Reading an antibody interface on a D-alanyl carrier protein

The surface this antibody covers is rich in acidic side chains, spread over short helices and the loops between them, with exposed leucines and glycines among the charges. It belongs to a bacterial D-alanyl carrier protein. All the structures and binding effects described here come from computation rather than measurement.

The target sequence: MENTVLEILEDICGTDEFKEDLDINLFDAGLLDSLGSIEILLELEERLGIKLQPTELERSDIETPNNLIAFLKKKGF

The starting antibody Fv: VH: QVQLVQSGAEVKKPGSSVKVSCKTSGGSSDRRFINWVRQAPGQGPEWMGRVYPFLGITNYAQKFQGRITITADKSTSTAYMELSSLTSEDTAIYYCARAAGKTARSTLDYWGQGTLVTVSS VL: QSVLTQPPSASGTPGQRVTISCSGSSSNIGSSIVNWYQHLPGTAPKLLMSSNRNRPSGVPARFSGSKSGTSASLAISGLRSEDEADYYCASYDSSLEAWVFGGGTKLTVL

The predicted pose of the binder on its target:
Amino acid sequence: MENTVLEILEDICGTDEFKEDLDINLFDAGLLDSLGSIEILLELEERLGIKLQPTELERSDIETPNNLIAFLKKKGF
Amino acid sequence: QVQLVQSGAEVKKPGSSVKVSCKTSGGSSDRRFINWVRQAPGQGPEWMGRVYPFLGITNYAQKFQGRITITADKSTSTAYMELSSLTSEDTAIYYCARAAGKTARSTLDYWGQGTLVTVSS
Amino acid sequence: QSVLTQPPSASGTPGQRVTISCSGSSSNIGSSIVNWYQHLPGTAPKLLMSSNRNRPSGVPARFSGSKSGTSASLAISGLRSEDEADYYCASYDSSLEAWVFGGGTKLTVL
């Protein structure tokens, strides 16, 4: 699961530079934006079968790679 | 391998419009921005705008607002840039470029070969 | 005027190391990534460096990039005649909400 989430983030951000620091803030670094957040939901469903409503996610849940992984683990994935 | 292939060179009169095409092959690009960048003689590249084909989202540089239209046809994997009210200052090579990721700010990794547009009387 | 500032030319002899600078502001290089493009007239621009220092597949290791503050640098070691080209830096500007480029550096290999 964790490796697939990192692959999703790489595809959305268009780079793997965050792999050097999984606590990097993706929005502040310019690697993620509002459209990218929507694409995260689409890719989680497509690649992992994980269905989340936009209202189930906050910016803090996705702003670092580690936060997204932790969020998904908290949800039982 | 991703390739962007653009339409051929054009010679235009002042006051007319030009529409340049950009066809993507070798991978899915409907969920990646297609950007348009031009370079006039003796000048650096200038970003003009982009389209996200999957959702039809467009963004235009302020300089071109009102005379640029960027569209996409997902069924043919082709993006289009139309620039109206041409002047000699619009003489340039026009490039399309694909975003590497799925955000507006993603690196432009693959570029088309360029389309020379010459505006002369 | 280009938003990012590059020297208009650079030169070196085969085997030398050359650097090309790129200066911007807090709204672009200072808060966003820097990319570098190699451009031979009549061809598509080629992504040479992404995300400040990442080298895309197929780019020789003698190309390297760095970023500090609002400036970036491209270094070419072991200079070869085939490196003779135009080089452009690029970054995303948050104030303009647009990609911005340098004016280009024409590299001559003597």

Antibody residues are labelled VH or VL and numbered sequentially along each chain. Each mutant is built on the best design so far, called the reference, and compared with it.

VH G101 and S106, in CDR-H3, both graze target I12 and C13, and the glycine also skims D11 and G14. If G101I and S106I were adopted, would they be worth keeping? No, predicted binding declines sharply. The mutant has no reliable pose, so its contacts are unknown. There may be too little room for two branched side chains.

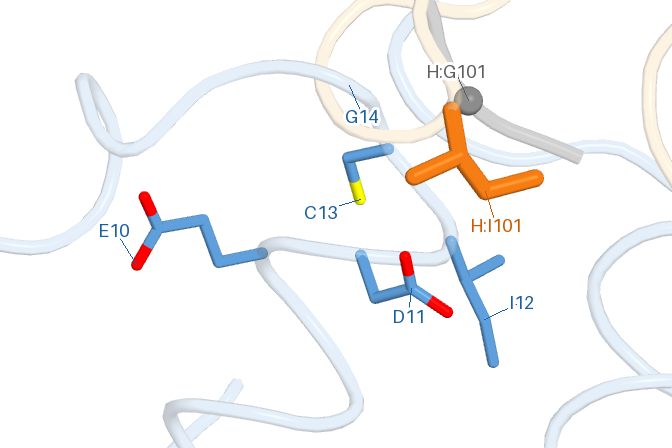
VH G101I, laid onto the earlier design's pose, near target E10 through G14, with the old side chain gray, the new one orange and target residues blue. Here and below, any dashes link polar atoms that lie close in one sampled model; the text counts only contacts that most of the models share.

VH A100 rests against target G14. Does A100L send predicted binding up, down or leave it flat? Flat, so the reference stands. Leucine touches the same glycine, while a salt bridge from VL R53 to target E20 disappears. The extra carbons apparently find nothing more to grip.

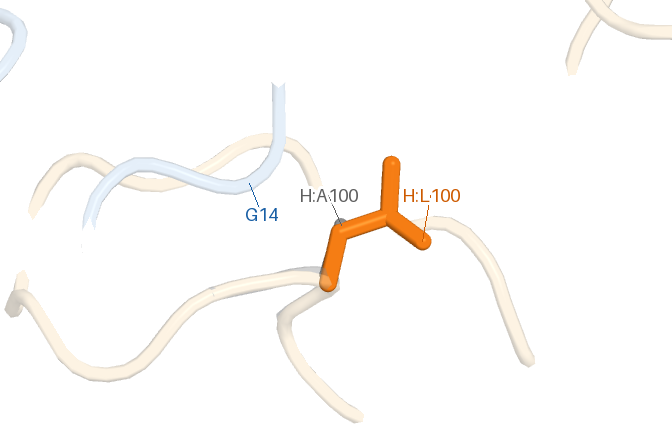
VH A100L beside target G14.

In CDR-H1, VH R31 forms salt bridges with target E39, E43 and E46 and leans on L42, while VH R32 pairs with target D11. If the binder carried R31N and R32K, would it bind more strongly? No, it is predicted to weaken greatly, with no dependable pose. Asparagine removes a charge facing three glutamates, a plausible cause, though lysine's shorter reach could also matter.

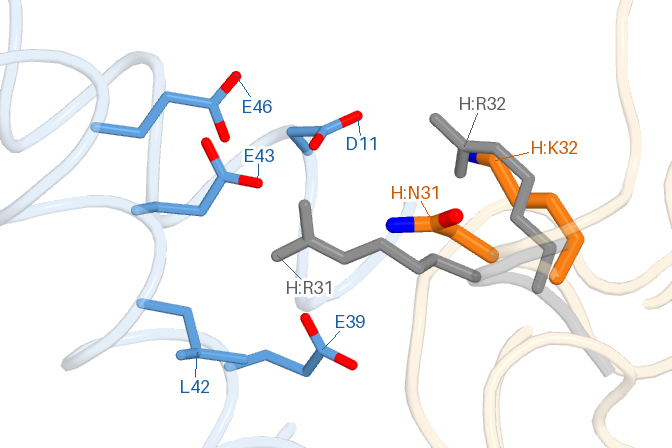
VH R31N and R32K with target D11, E39, L42, E43 and E46.

What is the verdict on VH G101W with S106G, at the two small residues that brush target I12 and C13? Strongly unfavorable in the prediction, and the pose is uncertain. Shrinking position 106 does not rescue a bulky 101, which suggests that the glycine's size or backbone freedom matters, although losing the serine may hurt too.

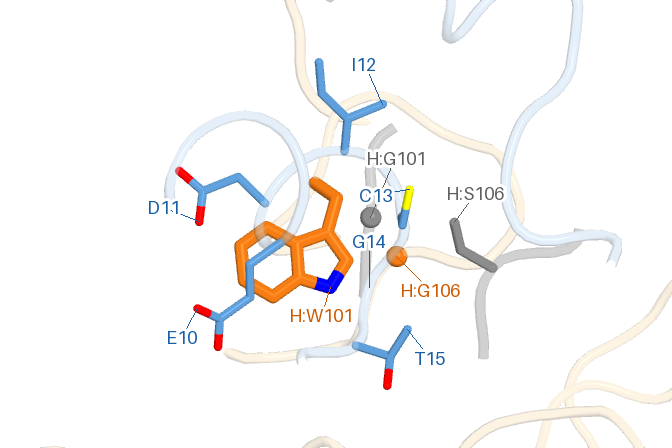
VH G101W and S106G near target E10 through T15.

VH F33 lies against target L35, and VH G101 skirts target D11 through G14. Is F33L with G101R likely to hurt the interaction? Yes, severely, by the prediction, and no trustworthy pose emerges. An arginine might seem suited to nearby D11, but every mutant replacing this glycine fares badly. Each carries another substitution, so the blame remains an inference.

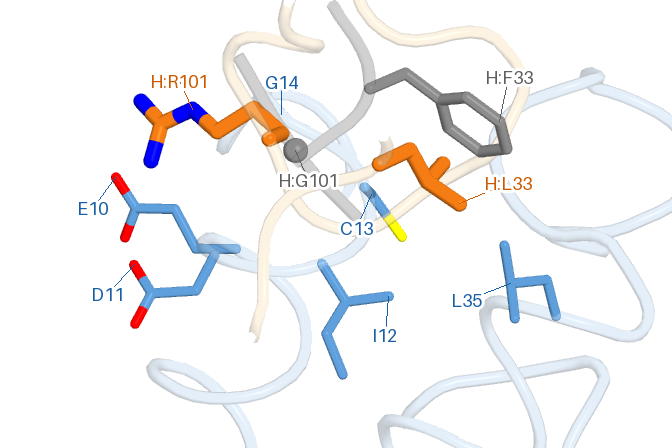
VH G101R and F33L with target E10 through G14 and L35.

VH A100 sits on target G14, and VL N54, in CDR-L2, just reaches target D16. Should A100S and N54R go into an affinity-maturation round? Yes, they boost predicted binding, and this mutant becomes the reference. The serine keeps its contact with G14 and adds a hydrogen bond to that residue's backbone. The arginine forms a salt bridge with D16 and lies along E17. Both supply polar partners the target can use, and either may account for the gain.

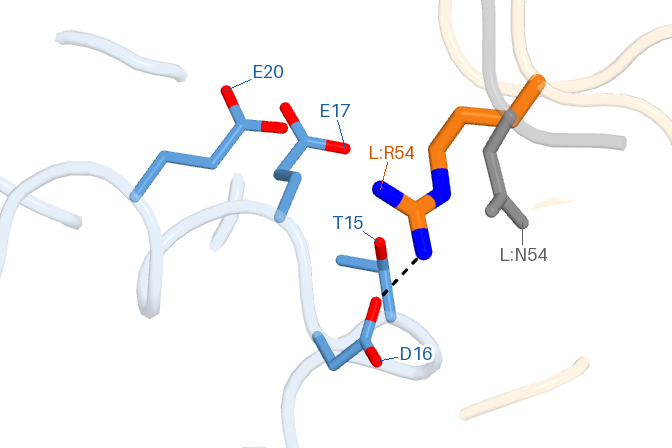
VL N54R with target T15, D16, E17 and E20.

Would VH F33I alone, replacing the ring that presses on target L35, be worth keeping? Yes, predicted binding improves, and it joins the reference. Isoleucine only grazes L35, so the contacts do not explain the benefit. It does show that the model needs no aromatic ring here.

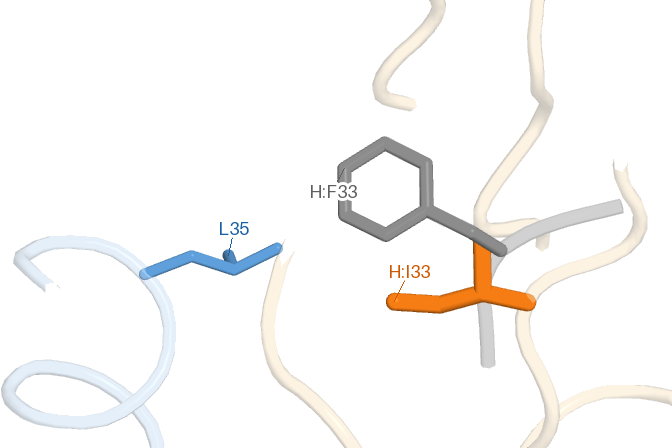
VH F33I beside target L35.

In CDR-H2, VH F54 lightly touches target E39 and L42, and VH I57 brushes target L35. Up, down or flat for F54W with I57P? Down, in the prediction. Tryptophan lies against E39 and hydrogen-bonds to it, and VH K102 gains a salt bridge there, but VH Y52 loses both its bond and its packing with that glutamate. Proline makes no lasting contact. The new bond may merely displace a useful one, or proline may distort the loop.

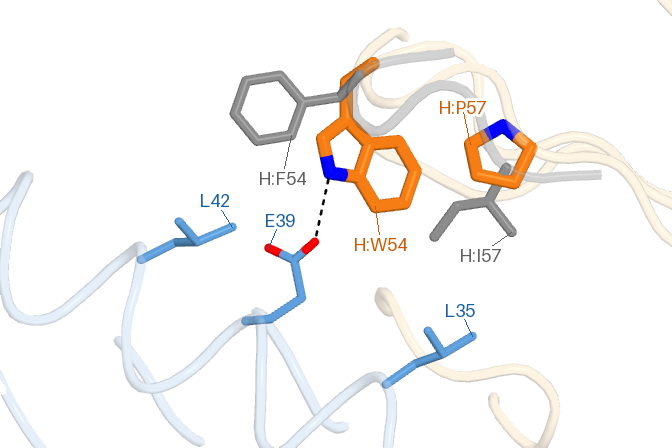
VH F54W and I57P with target L35, E39 and L42.

VH A104 hydrogen-bonds through its backbone to target D33, while VH S106 skims target I12 and C13. Would A104S with S106Y strengthen binding? No, it is expected to weaken greatly, and the model settles on no clear pose. Tyrosine may crowd CDR-H3 against the target, though the serine's part cannot be separated.

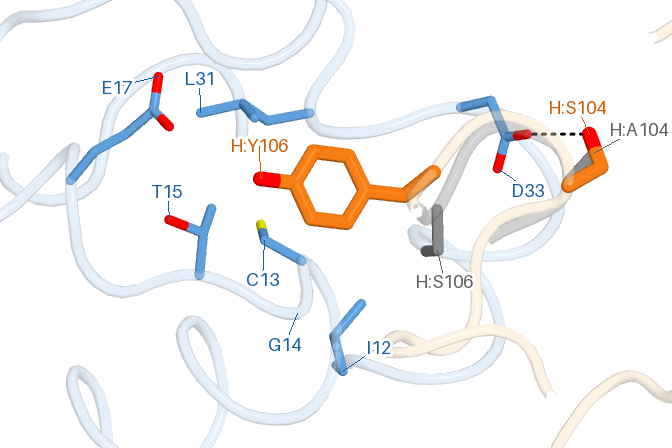
VH S106Y and A104S with target I12 through T15, E17, L31 and D33.

VH T103 nestles against target I12, L32 and D33, and VH R105 touches target G30. What is the verdict on T103R with R105K? Very unfavorable, as computed, with no convincing pose. Threonine occupies a partly hydrophobic spot that probably suits a long, charged arginine poorly. An acidic target need not welcome positive charge everywhere.

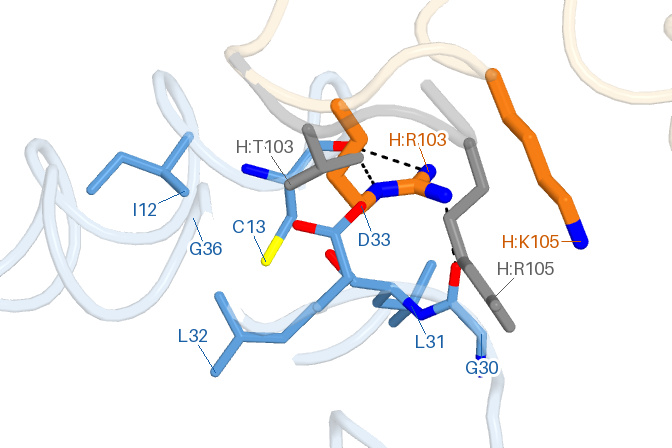
VH T103R and R105K with target I12, C13, G30 through D33 and G36.

VH Y52 rests on target L35 and E39 and hydrogen-bonds to the latter, while VL S51 hydrogen-bonds to target E17. Are Y52W and S51F together likely to hurt? Yes, the predicted loss is large. Tryptophan keeps the tyrosine's contacts and adds I38, and phenylalanine lies against T15, E17 and L31. Elsewhere, VH F54 meets target L42 and VL R54 bonds to T15. The added contact does not pay, perhaps because E17 loses its hydroxyl partner and is crowded by a nonpolar ring.

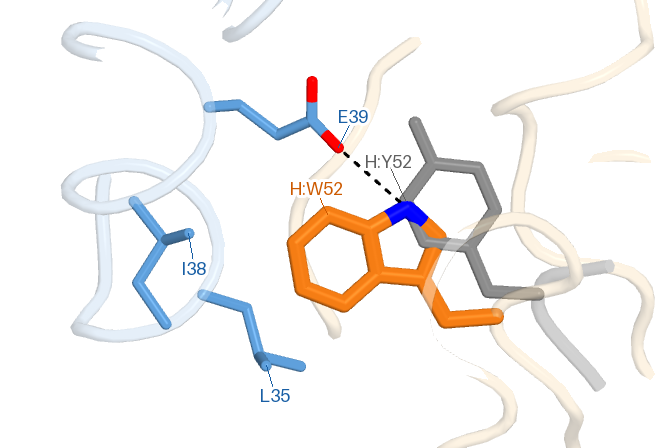
VH Y52W with target L35, I38 and E39.

VH L55 grazes target L35, E39 and L42, and the backbone of VH A104 holds target D33. Should L55Q and A104V go forward? No, they badly undermine predicted binding. Glutamine hydrogen-bonds to E39, VH K102 gains a salt bridge with it, and valine keeps the backbone bond. However, VH T103 comes away from target I12, hinting that the branched valine may shift CDR-H3.

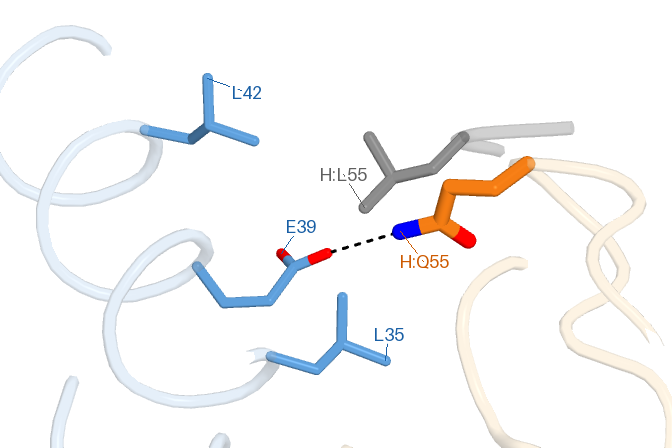
VH L55Q with target L35, E39 and L42.

VH D30 has no lasting contact with the target, and VH R105 meets only target G30. Would D30L with R105I be worth adopting? Yes, predicted binding improves, and both enter the reference. Isoleucine spreads across G30, L31, L32 and D33, a plausible match of a nonpolar side chain to a leucine-bearing loop, and VL R54 gains a hydrogen bond to target T15. The new leucine makes no steady contact, but removing a negative charge near an acidic target could help too.

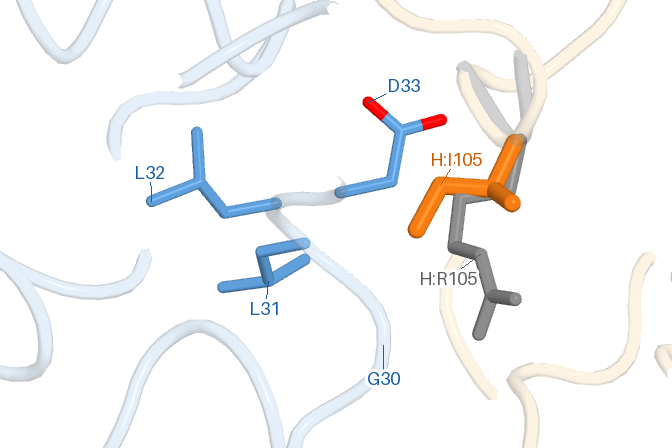
VH R105I with target G30, L31, L32 and D33.

VH L55 lies at the edge of target L35, E39 and L42, and VL I33, in CDR-L1, sits on target G30. Up, down or flat for VH L55F with VL I33F? Far down, by the prediction. The VH ring settles against E39 and L42, while the VL ring only skims A29, G30 and L31. Looser packing on G30 may contribute, but the contacts hardly explain so large a drop.

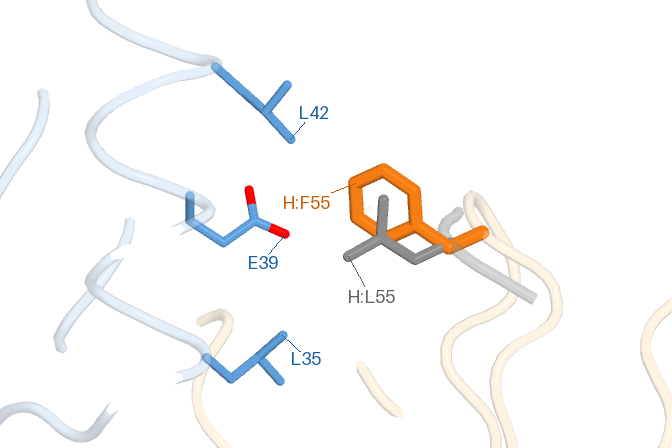
VH L55F with target L35, E39 and L42.

VH Y52 spans target L35 and E39, and VH A104 bonds to target D33. Would Y52K with A104H make binding stronger? No, it is predicted to weaken. Lysine forms a salt bridge with E39, and histidine keeps the backbone bond while reaching L35. Meanwhile VH R31 loses its own bridge to E39, and VH T103 leaves target L32. The lysine seems to trade one bridge for another while giving up the ring's packing.

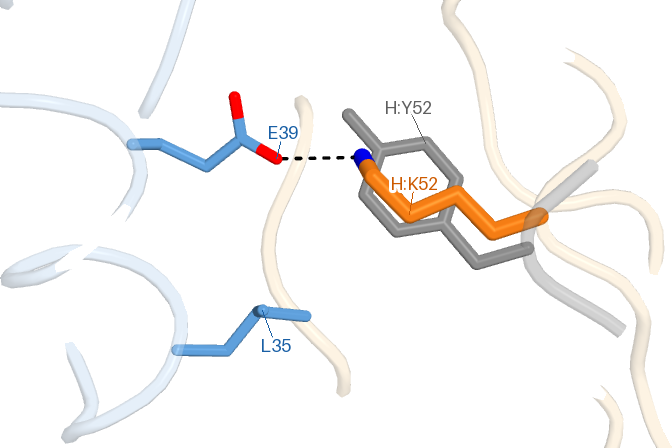
VH Y52K with target L35 and E39.

What is the verdict on VL I33M, which replaces the side chain resting on target G30? Indifferent: predicted binding shows no real change, and isoleucine stays. Methionine lies against E17 and L31 instead, and VH K102 is no longer close to the like-charged target R47. This position appears to tolerate a flexible nonpolar chain of similar size.

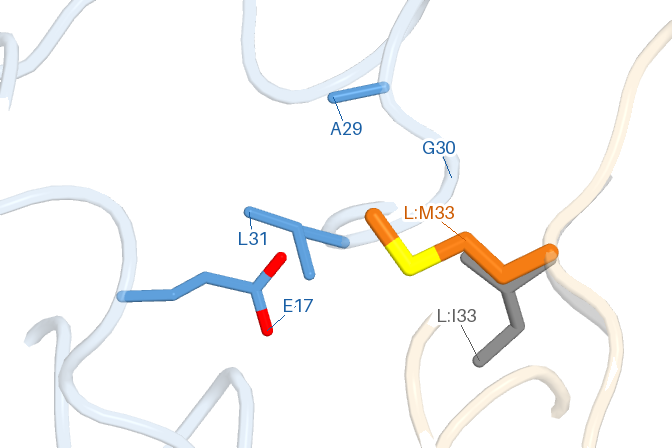
VL I33M with target E17, A29, G30 and L31.

VH Y52 and VL S51 offer hydroxyls to target E39 and E17, respectively. Is Y52A with S51Y likely to hurt? Yes, predicted binding falls. Alanine loses steady contact, and the new tyrosine rests on L31 without bonding to E17. VH I33 and L55 close in on target L35, and VH K102 is eased away from R47, but this apparently cannot repay two lost hydrogen bonds.

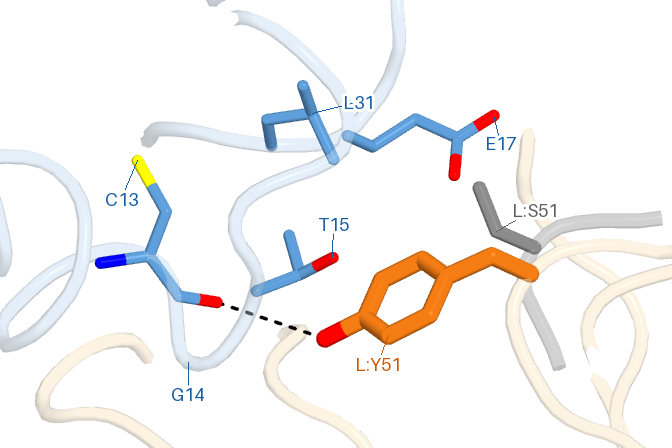
VL S51Y with target C13, G14, T15, E17 and L31.

The best design carries VH D30L, F33I, A100S and R105I with VL N54R. It is predicted to bind far better than the start, and its interface is modelled with confidence.

Its sequence: VH: QVQLVQSGAEVKKPGSSVKVSCKTSGGSSLRRIINWVRQAPGQGPEWMGRVYPFLGITNYAQKFQGRITITADKSTSTAYMELSSLTSEDTAIYYCARASGKTAISTLDYWGQGTLVTVSS VL: QSVLTQPPSASGTPGQRVTISCSGSSSNIGSSIVNWYQHLPGTAPKLLMSSNRRRPSGVPARFSGSKSGTSASLAISGLRSEDEADYYCASYDSSLEAWVFGGGTKLTVL

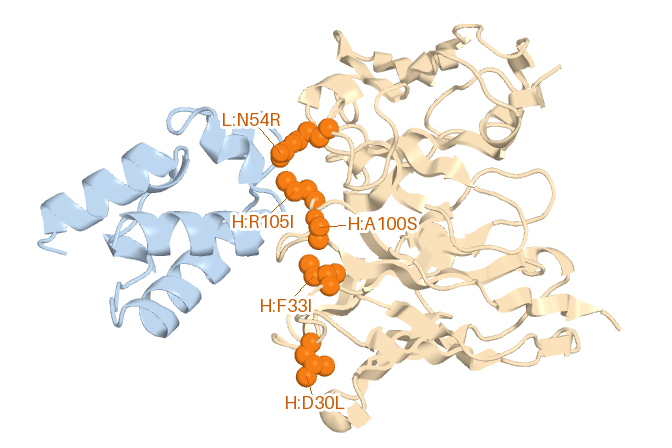
The final complex, with the target pale blue, the binder pale orange and side chains that differ from the start as orange spheres.

The predictions favor positive side chains that reach the target's acids: VH R31 at E39, E43 and E46, VH R32 at D11, VH K102 at D11 and E43, and VL R54 at D16 and E17. They favor hydroxyls at VH S100 for the G14 backbone, VL S51 for E17, and VH Y52 for E39, where the ring also covers L35. Along target G30 through D33, they prefer the moderate bulk of VH T103, VH I105 and VL I33, with the backbone of VH A104 bonding to D33. Isoleucine also does better than phenylalanine at VH 33.

They discourage bulk at VH G101, A104 and S106, a long charged chain at VH 103, rings at VL 51, and new bonds to E39 that displace existing ones. These cautions come from paired substitutions, so they are less certain for any one position.